The target is a putative thioredoxin from Arabidopsis, or possibly one domain of that protein. The site on it combines helical surface with strands and nearby loops, and offers a mixture of aromatic, aliphatic and charged side chains.

Target sequence: MFPVMVMFTARWCGPCRDMIPILNKMDSEYKNEFKFYTVNFDTEIRFTERFDISYLPTTLVFKGGEQMAKVTGADPKKLRELVKKYI

The binder is a minibinder of 80 residues that meets this site with its third and fourth helices and its C-terminal loop.

Starting design: MSEEAERFAREFVEAIRERFPEDLAEIAEEVAREFSDLPLDELANKLEEKFRERVGDDADEIMDRVLIIMIYFRLPRVSQ

All structures and binding outcomes here come from computation, and none from experiment. Every change is made in the binder, and each mutant is built on, and compared with, the best design so far.

The first mutant changes Arg19 to Gln, Asp41 to Glu and Tyr72 to Phe. Arg19 grazes target Met1, and Asp41 lies against target Glu44 and Arg46. Tyr72 packs against target Met1, Phe2, Val4 and Lys35 and hydrogen-bonds to the Phe2 backbone. The predicted effect is strongly negative, with no reliable placement of the binder. Losing the tyrosine hydroxyl may matter, but the three changes cannot be separated.

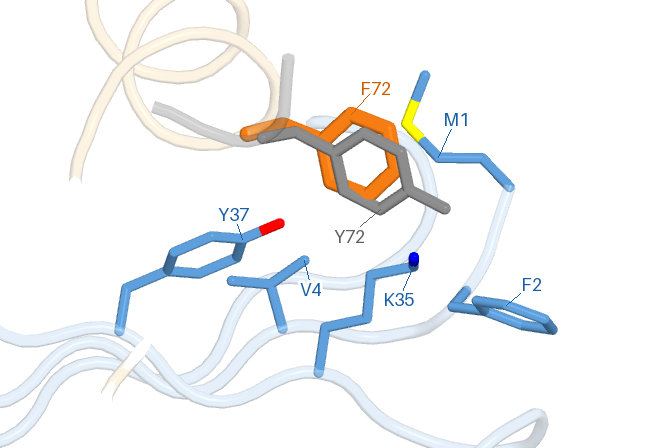
Tyr72 to Phe beside target Met1, Phe2, Val4, Lys35 and Tyr37, with the old side chain gray, the new one orange and target residues blue. The close-ups each come from a single predicted structure, whose polar contacts are dashed; a bond that most other predictions lack is treated as absent in the text.

The second mutant changes Asp64 to Tyr, replacing the partner in a salt bridge with target Arg50. The modelled interaction gets much weaker, and the binder's position becomes uncertain. Tyrosine is neutral and bulky, so the likely cost is the lost charge pair, perhaps with some crowding.

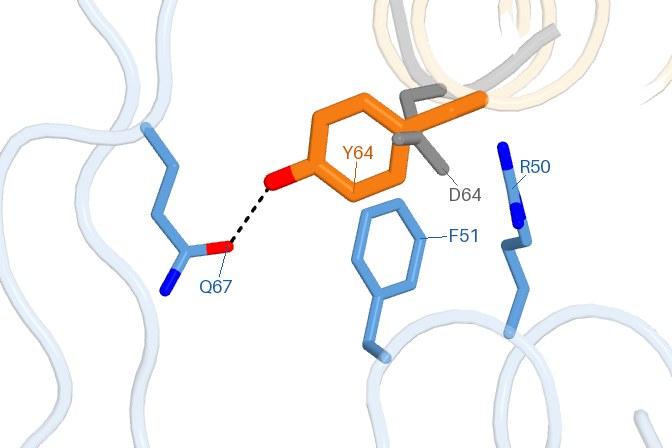
Asp64 to Tyr near target Arg50 and Phe51.

Next come Ile68 to Val, Tyr72 to Ile and Phe73 to Leu. Ile68 rests on target Phe51 and Phe62, Tyr72 lies against the target's N-terminal residues, and Phe73 only brushes target Met1. This mutant is predicted to bind far worse and has no dependable model. All three side chains shrink, which may leave the fourth helix underpacked.

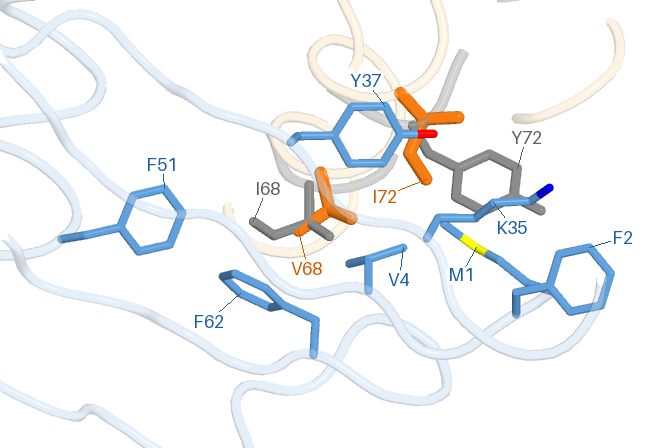
Tyr72 to Ile and Ile68 to Val near target Met1, Val4, Phe51 and Phe62.

The fourth mutant combines Ala44 to Gln, Met63 to Phe and Ile68 to Phe. Ala44 sits against target Phe47, Met63 skims target Arg46 and Arg50, and Ile68 touches target Phe51 and Phe62. The set is predicted to be very harmful, and the arrangement of the complex is unclear. Added bulk could be holding the helices off the target.

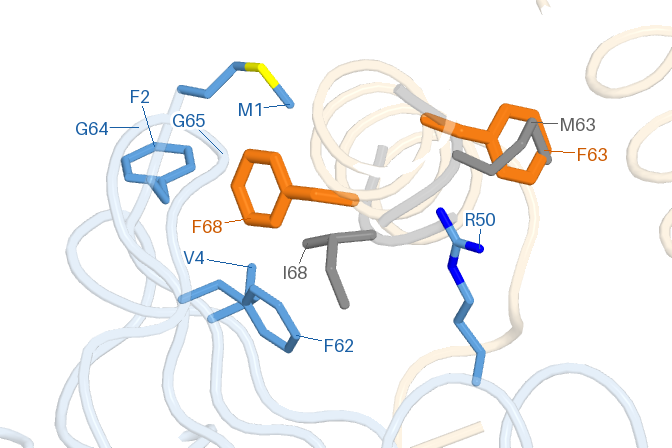
Ile68 to Phe and Met63 to Phe near target Val4, Arg50 and Phe62.

Another mutant carries Leu67 to Ile, Pro76 to Ala and Val78 to Lys. Leu67 lies among target Phe47, Arg50 and Phe51, while Pro76 hardly reaches target Tyr37. Val78 contacts target Leu23, Asn24, Asp27 and Phe36, and its backbone hydrogen-bonds to that of Phe36. Predicted binding is much worse, with no trustworthy placement. Lysine may suit this partly hydrophobic spot poorly, though either companion change could be responsible.

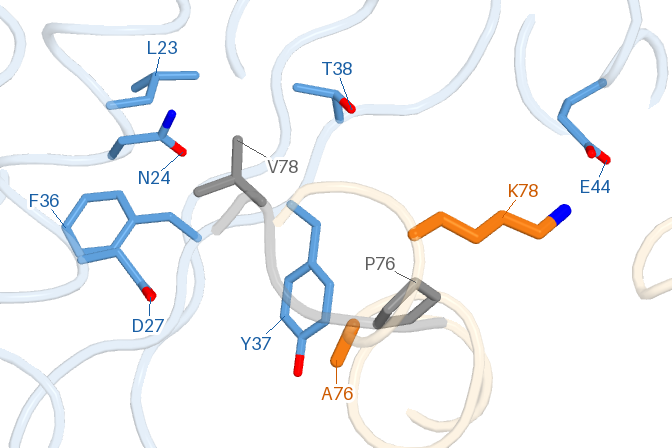
Val78 to Lys and Pro76 to Ala, overlaid on the earlier design's pose, near target Leu23, Asp27, Phe36 and Tyr37.

The sixth mutant changes Ile71 to Thr, Pro76 to Leu and Val78 to Ile. Besides the same two loop positions, it alters a residue nestled against target Val6, Tyr37 and Phe47. The predicted effect is heavily negative, and the binder finds no clear position. One plausible cause is a small polar threonine facing a hydrophobic patch.

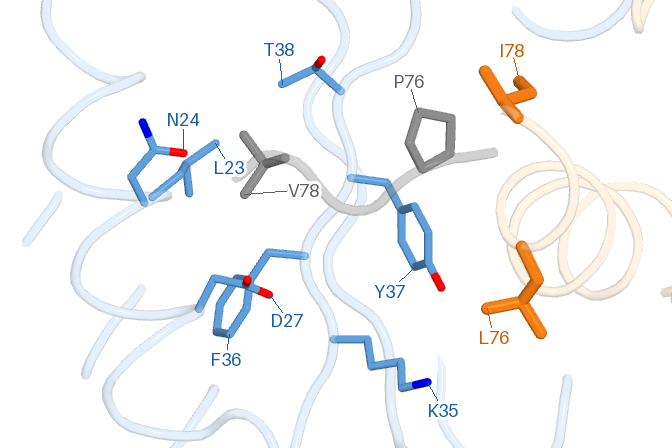
Val78 to Ile and Pro76 to Leu, overlaid on the earlier design's pose, near target Leu23, Phe36 and Tyr37.

Glu61 to Asp, Ile69 to Met and Val78 to Tyr follow. Glu61 is at the fringe of target Arg50, Ile69 touches target Met1, and Val78 holds the loop against target Phe36. The modelled interaction gets far weaker, leaving no credible complex. Tyrosine may be too large for the valine's place, but it is not tested alone.

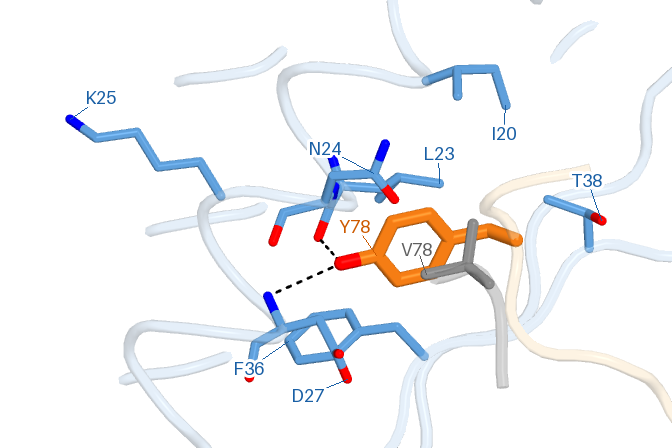
Val78 to Tyr near target Leu23, Asn24, Asp27 and Phe36.

The eighth mutant changes Asp41 to Asn, Leu67 to Phe and Met70 to Leu. Asp41 hydrogen-bonds to the backbone of target Arg46 but puts a negative charge close to target Glu44. Leu67 touches target Phe47, Arg50 and Phe51, and Met70 has no consistent contact. The modelled interaction gets much stronger, and all three changes are carried forward in the new best design so far.

Asn41 keeps the bond to target Arg46 and adds hydrogen bonds with target Glu44 and the Ile45 backbone. Phe67 extends its packing to target Arg46, and Leu70 reaches target Phe47. Relief of charge repulsion and fuller hydrophobic packing probably both help, although their shares are unknown.

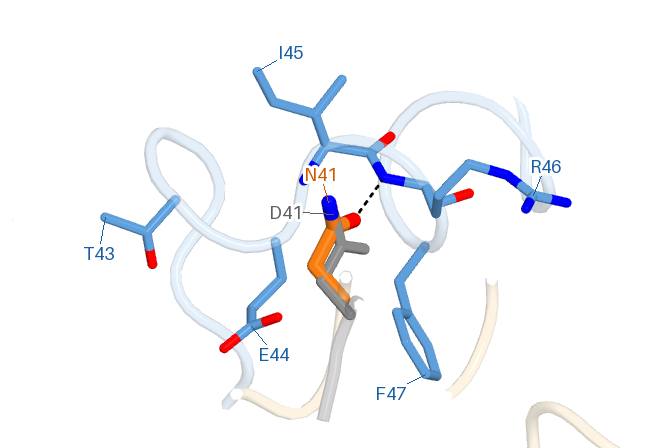
Asp41 to Asn beside target Glu44, Ile45 and Arg46.

Now Leu75 to Ile alters a loop residue that leans on target Tyr37. The mutant is predicted to bind worse. Isoleucine still touches that tyrosine, so the contacts do not explain the result. Branching nearer the backbone may suit the loop less well.

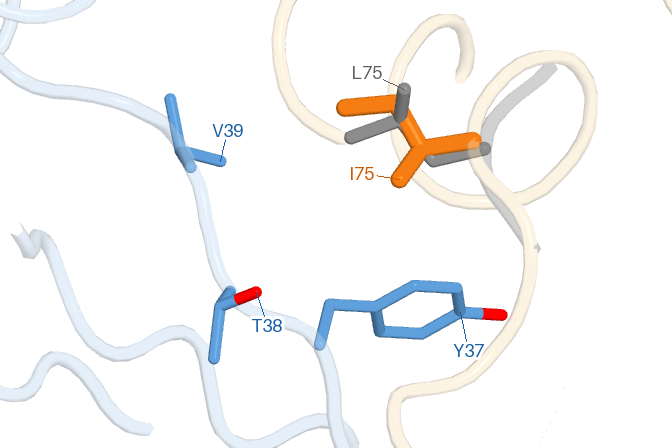
Leu75 to Ile beside target Tyr37, Thr38 and Val39.

The tenth mutant combines Phe67 to Leu, Tyr72 to Ile and Pro76 to Lys. Phe67 spans target Arg46, Phe47, Arg50 and Phe51, Tyr72 bonds to target Phe2, and Pro76 skirts target Tyr37. The combination is predicted to be severely harmful, with no convincing placement. Two well-packed rings go at once, and either loss might contribute.

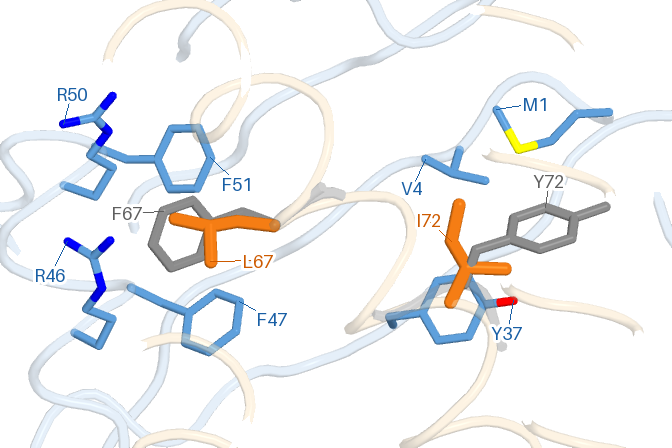
Tyr72 to Ile and Phe67 to Leu near target Met1, Val4, Phe47 and Phe51.

Asn41 to Phe, on its own, replaces the residue that hydrogen-bonds along target Glu44, Ile45 and Arg46. The predicted effect is sharply negative, and the binder's position is unresolved. A phenyl ring offers no hydrogen-bonding group to the target backbone, which suggests that this spot needs a compact polar side chain.

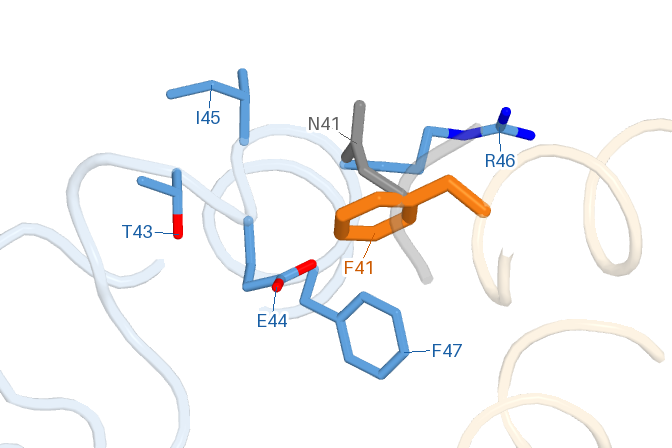
Asn41 to Phe beside target Glu44, Ile45 and Arg46.

The twelfth mutant changes Ala44 to Glu, Asn45 to Gln and Arg77 to Ile. Ala44 touches target Phe47, and Asn45 hydrogen-bonds to target Arg46. Arg77 forms a salt bridge with target Asp27 while lying against target Lys35 and Tyr37. It is predicted to bind much worse, and no reliable complex emerges. Removing the salt bridge and putting a charge against an aromatic ring are both possible causes.

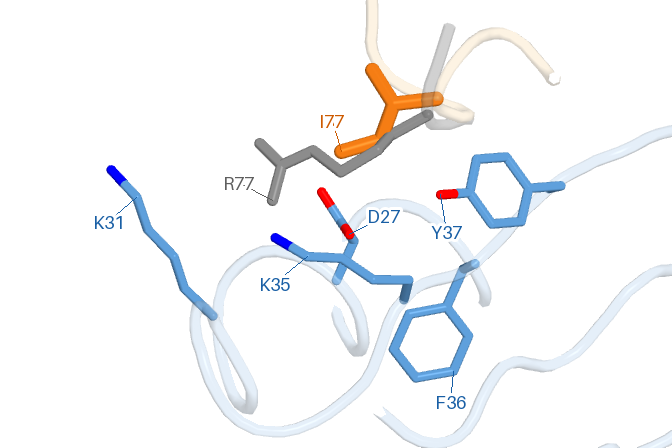
Arg77 to Ile near target Asp27, Lys35 and Tyr37.

Phe67 to Trp exchanges the ring lying among target Arg46, Phe47, Arg50 and Phe51. The modelled interaction gets far weaker, and the placement is doubtful. The larger double ring is probably hard to accommodate here.

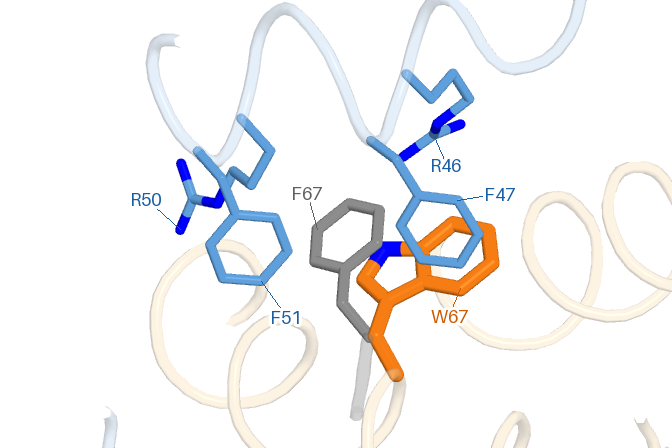
Phe67 to Trp among target Arg46, Phe47, Arg50 and Phe51.

With Tyr72 to Arg, the residue in question covers target Met1, Phe2, Val4 and Lys35 and hydrogen-bonds to target Phe2 and Tyr37. This change is predicted to be very harmful. Arginine keeps both hydrogen bonds but loses target Lys35, and binder Leu75 comes off target Tyr37. The bonds alone are apparently not enough: the ring's packing probably matters, and a positive charge near lysine may add a penalty.

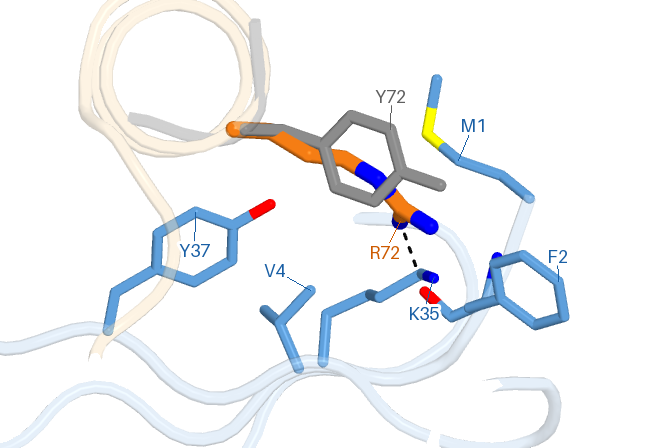
Tyr72 to Arg near target Met1, Phe2, Val4, Lys35 and Tyr37.

Phe67 to Met returns to the position facing target Arg46, Phe47, Arg50 and Phe51. The change is predicted to be harmless, with binding about the same, and the best design so far keeps phenylalanine. Methionine reaches all four target residues. Hydrophobic filling of the right size therefore seems more important than aromatic character.

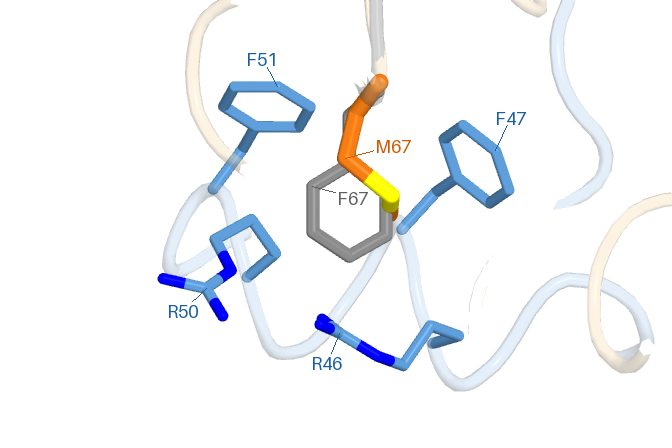
Phe67 to Met among target Arg46, Phe47, Arg50 and Phe51.

Met63 to Leu changes a fourth-helix residue that has no lasting target contact at this stage. The predicted effect is strongly positive, and this mutant becomes the best design so far. Leu63 packs against target Arg50, and binder Asp64 and Ile68 both gain contact with target Phe51, though binder Leu70 leaves target Phe47. The less flexible leucine may support the arginine and seat the helix more snugly.

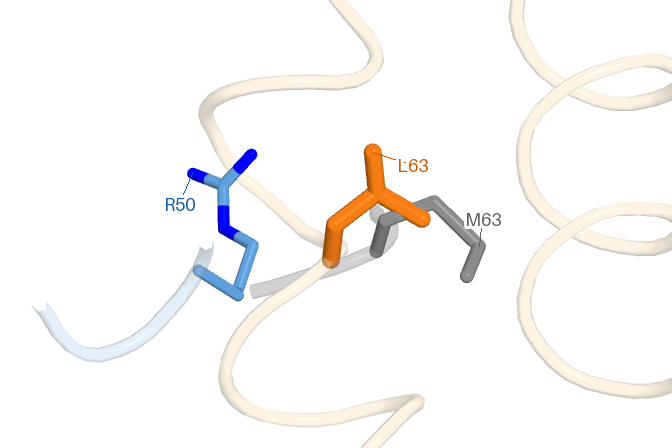
Met63 to Leu beside target Arg50.

The seventeenth mutant carries Asn41 to His, Glu48 to Pro and Ile71 to Val. Asn41 bonds to the target backbone, Glu48 pairs with target Arg46, and Ile71 touches target Val6, Tyr37 and Phe47. It is predicted to bind far worse, without a dependable placement. Proline removes a salt bridge and tends to break helices, but the other changes may also cost something.

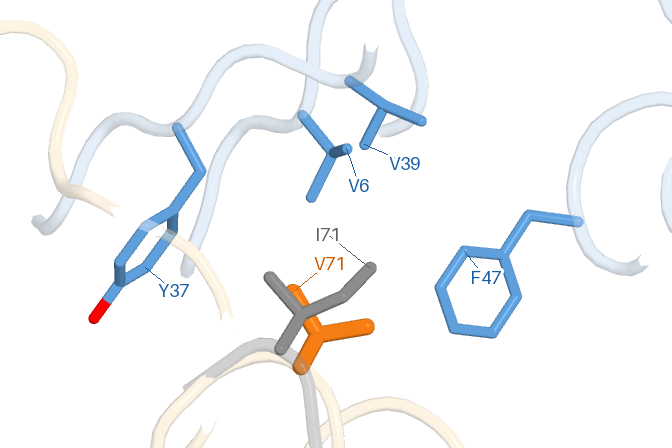
Ile71 to Val near target Val6, Tyr37, Val39 and Phe47.

Next are Tyr72 to Ile, Pro76 to Lys and Ser79 to Gly. Tyr72 packs and hydrogen-bonds at the target's N-terminus, Pro76 grazes target Tyr37, and Ser79 hydrogen-bonds to target Asp27. The modelled interaction gets much weaker. Ile72 touches target Met1, Val4 and Tyr37 but makes neither of the tyrosine's hydrogen bonds. Lys76 remains peripheral, and Gly79 trades target Asp27 for a backbone bond to target Asn24. Binder Ile69, Leu75 and Arg77 also lose packing, suggesting that this whole end loosens.

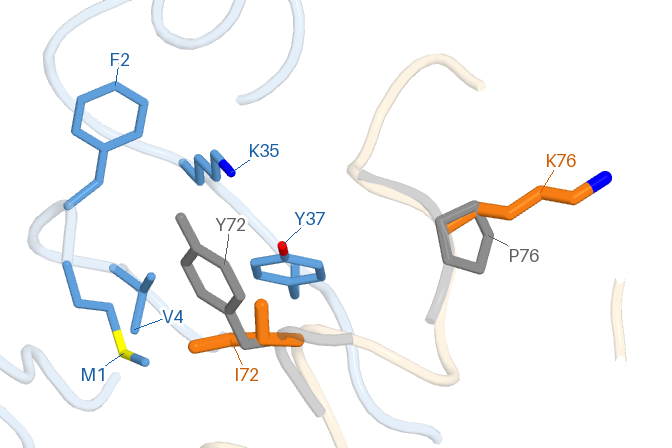
Tyr72 to Ile and Pro76 to Lys near target Met1, Val4, Lys35 and Tyr37.

The nineteenth mutant changes Asn41 to Tyr, Phe67 to Trp and Ile68 to Trp. Asn41 bonds along target residues 44 to 46, Phe67 lies by target Phe47 and Phe51, and Ile68 touches target Phe51 and Phe62. The predicted effect is strongly negative. Tyr41 loses the bonds to target Ile45 and Arg46, while Trp67 keeps the same neighbours. Trp68 leaves target Phe51 for target Met1 and Gly65, staying on Phe62. Binder Leu63 and Asp64 lose packing too, so the large rings may be displacing the helix.

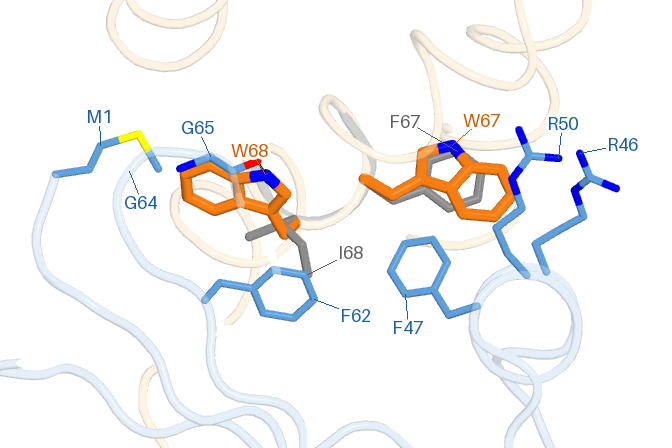
Ile68 to Trp and Phe67 to Trp near target Met1, Phe47, Arg50, Phe62 and Gly65.

The best design overall carries Asp41 to Asn, Met63 to Leu, Leu67 to Phe and Met70 to Leu. It is predicted to bind far better than the starting design, and its interface is modelled with confidence.

Final design: MSEEAERFAREFVEAIRERFPEDLAEIAEEVAREFSDLPLNELANKLEEKFRERVGDDADEILDRVFIILIYFRLPRVSQ

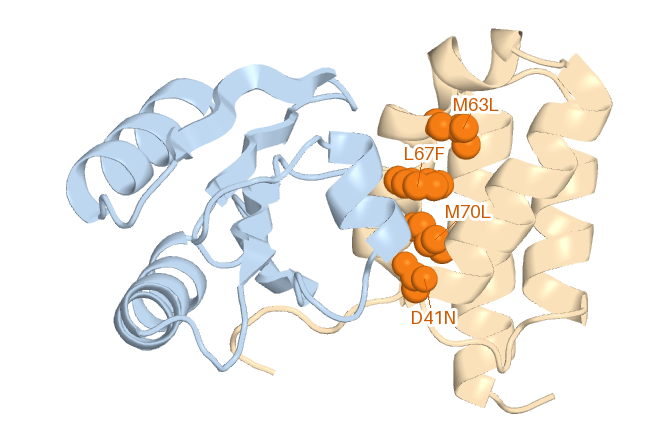
The whole final complex, with the target pale blue, the binder pale orange and the side chains that differ from the start as orange spheres.

The predictions favor a closely fitted hydrophobic center on the binder's fourth helix: phenylalanine or methionine at 67 against target Phe47 and Phe51, and leucine at 63 against target Arg50. Binder Ile68 and Ile71 complete this surface, although they are only ever changed alongside other residues. Binder position 72 favors tyrosine, which combines ring packing with a hydrogen bond to target Phe2.

Around that center, the predictions favor a small, neutral, polar residue at binder position 41 for the target backbone near Glu44, and aspartate at 64 for target Arg50. Binder Glu48 and Arg77 supply further salt bridges, to target Arg46 and Asp27. In the binder's loop, leucine is preferred to isoleucine at 75, and Val78 lies along target Phe36. The clearest things to avoid, each predicted to be very harmful by itself, are phenylalanine at 41, tyrosine at 64, tryptophan at 67 and arginine at 72.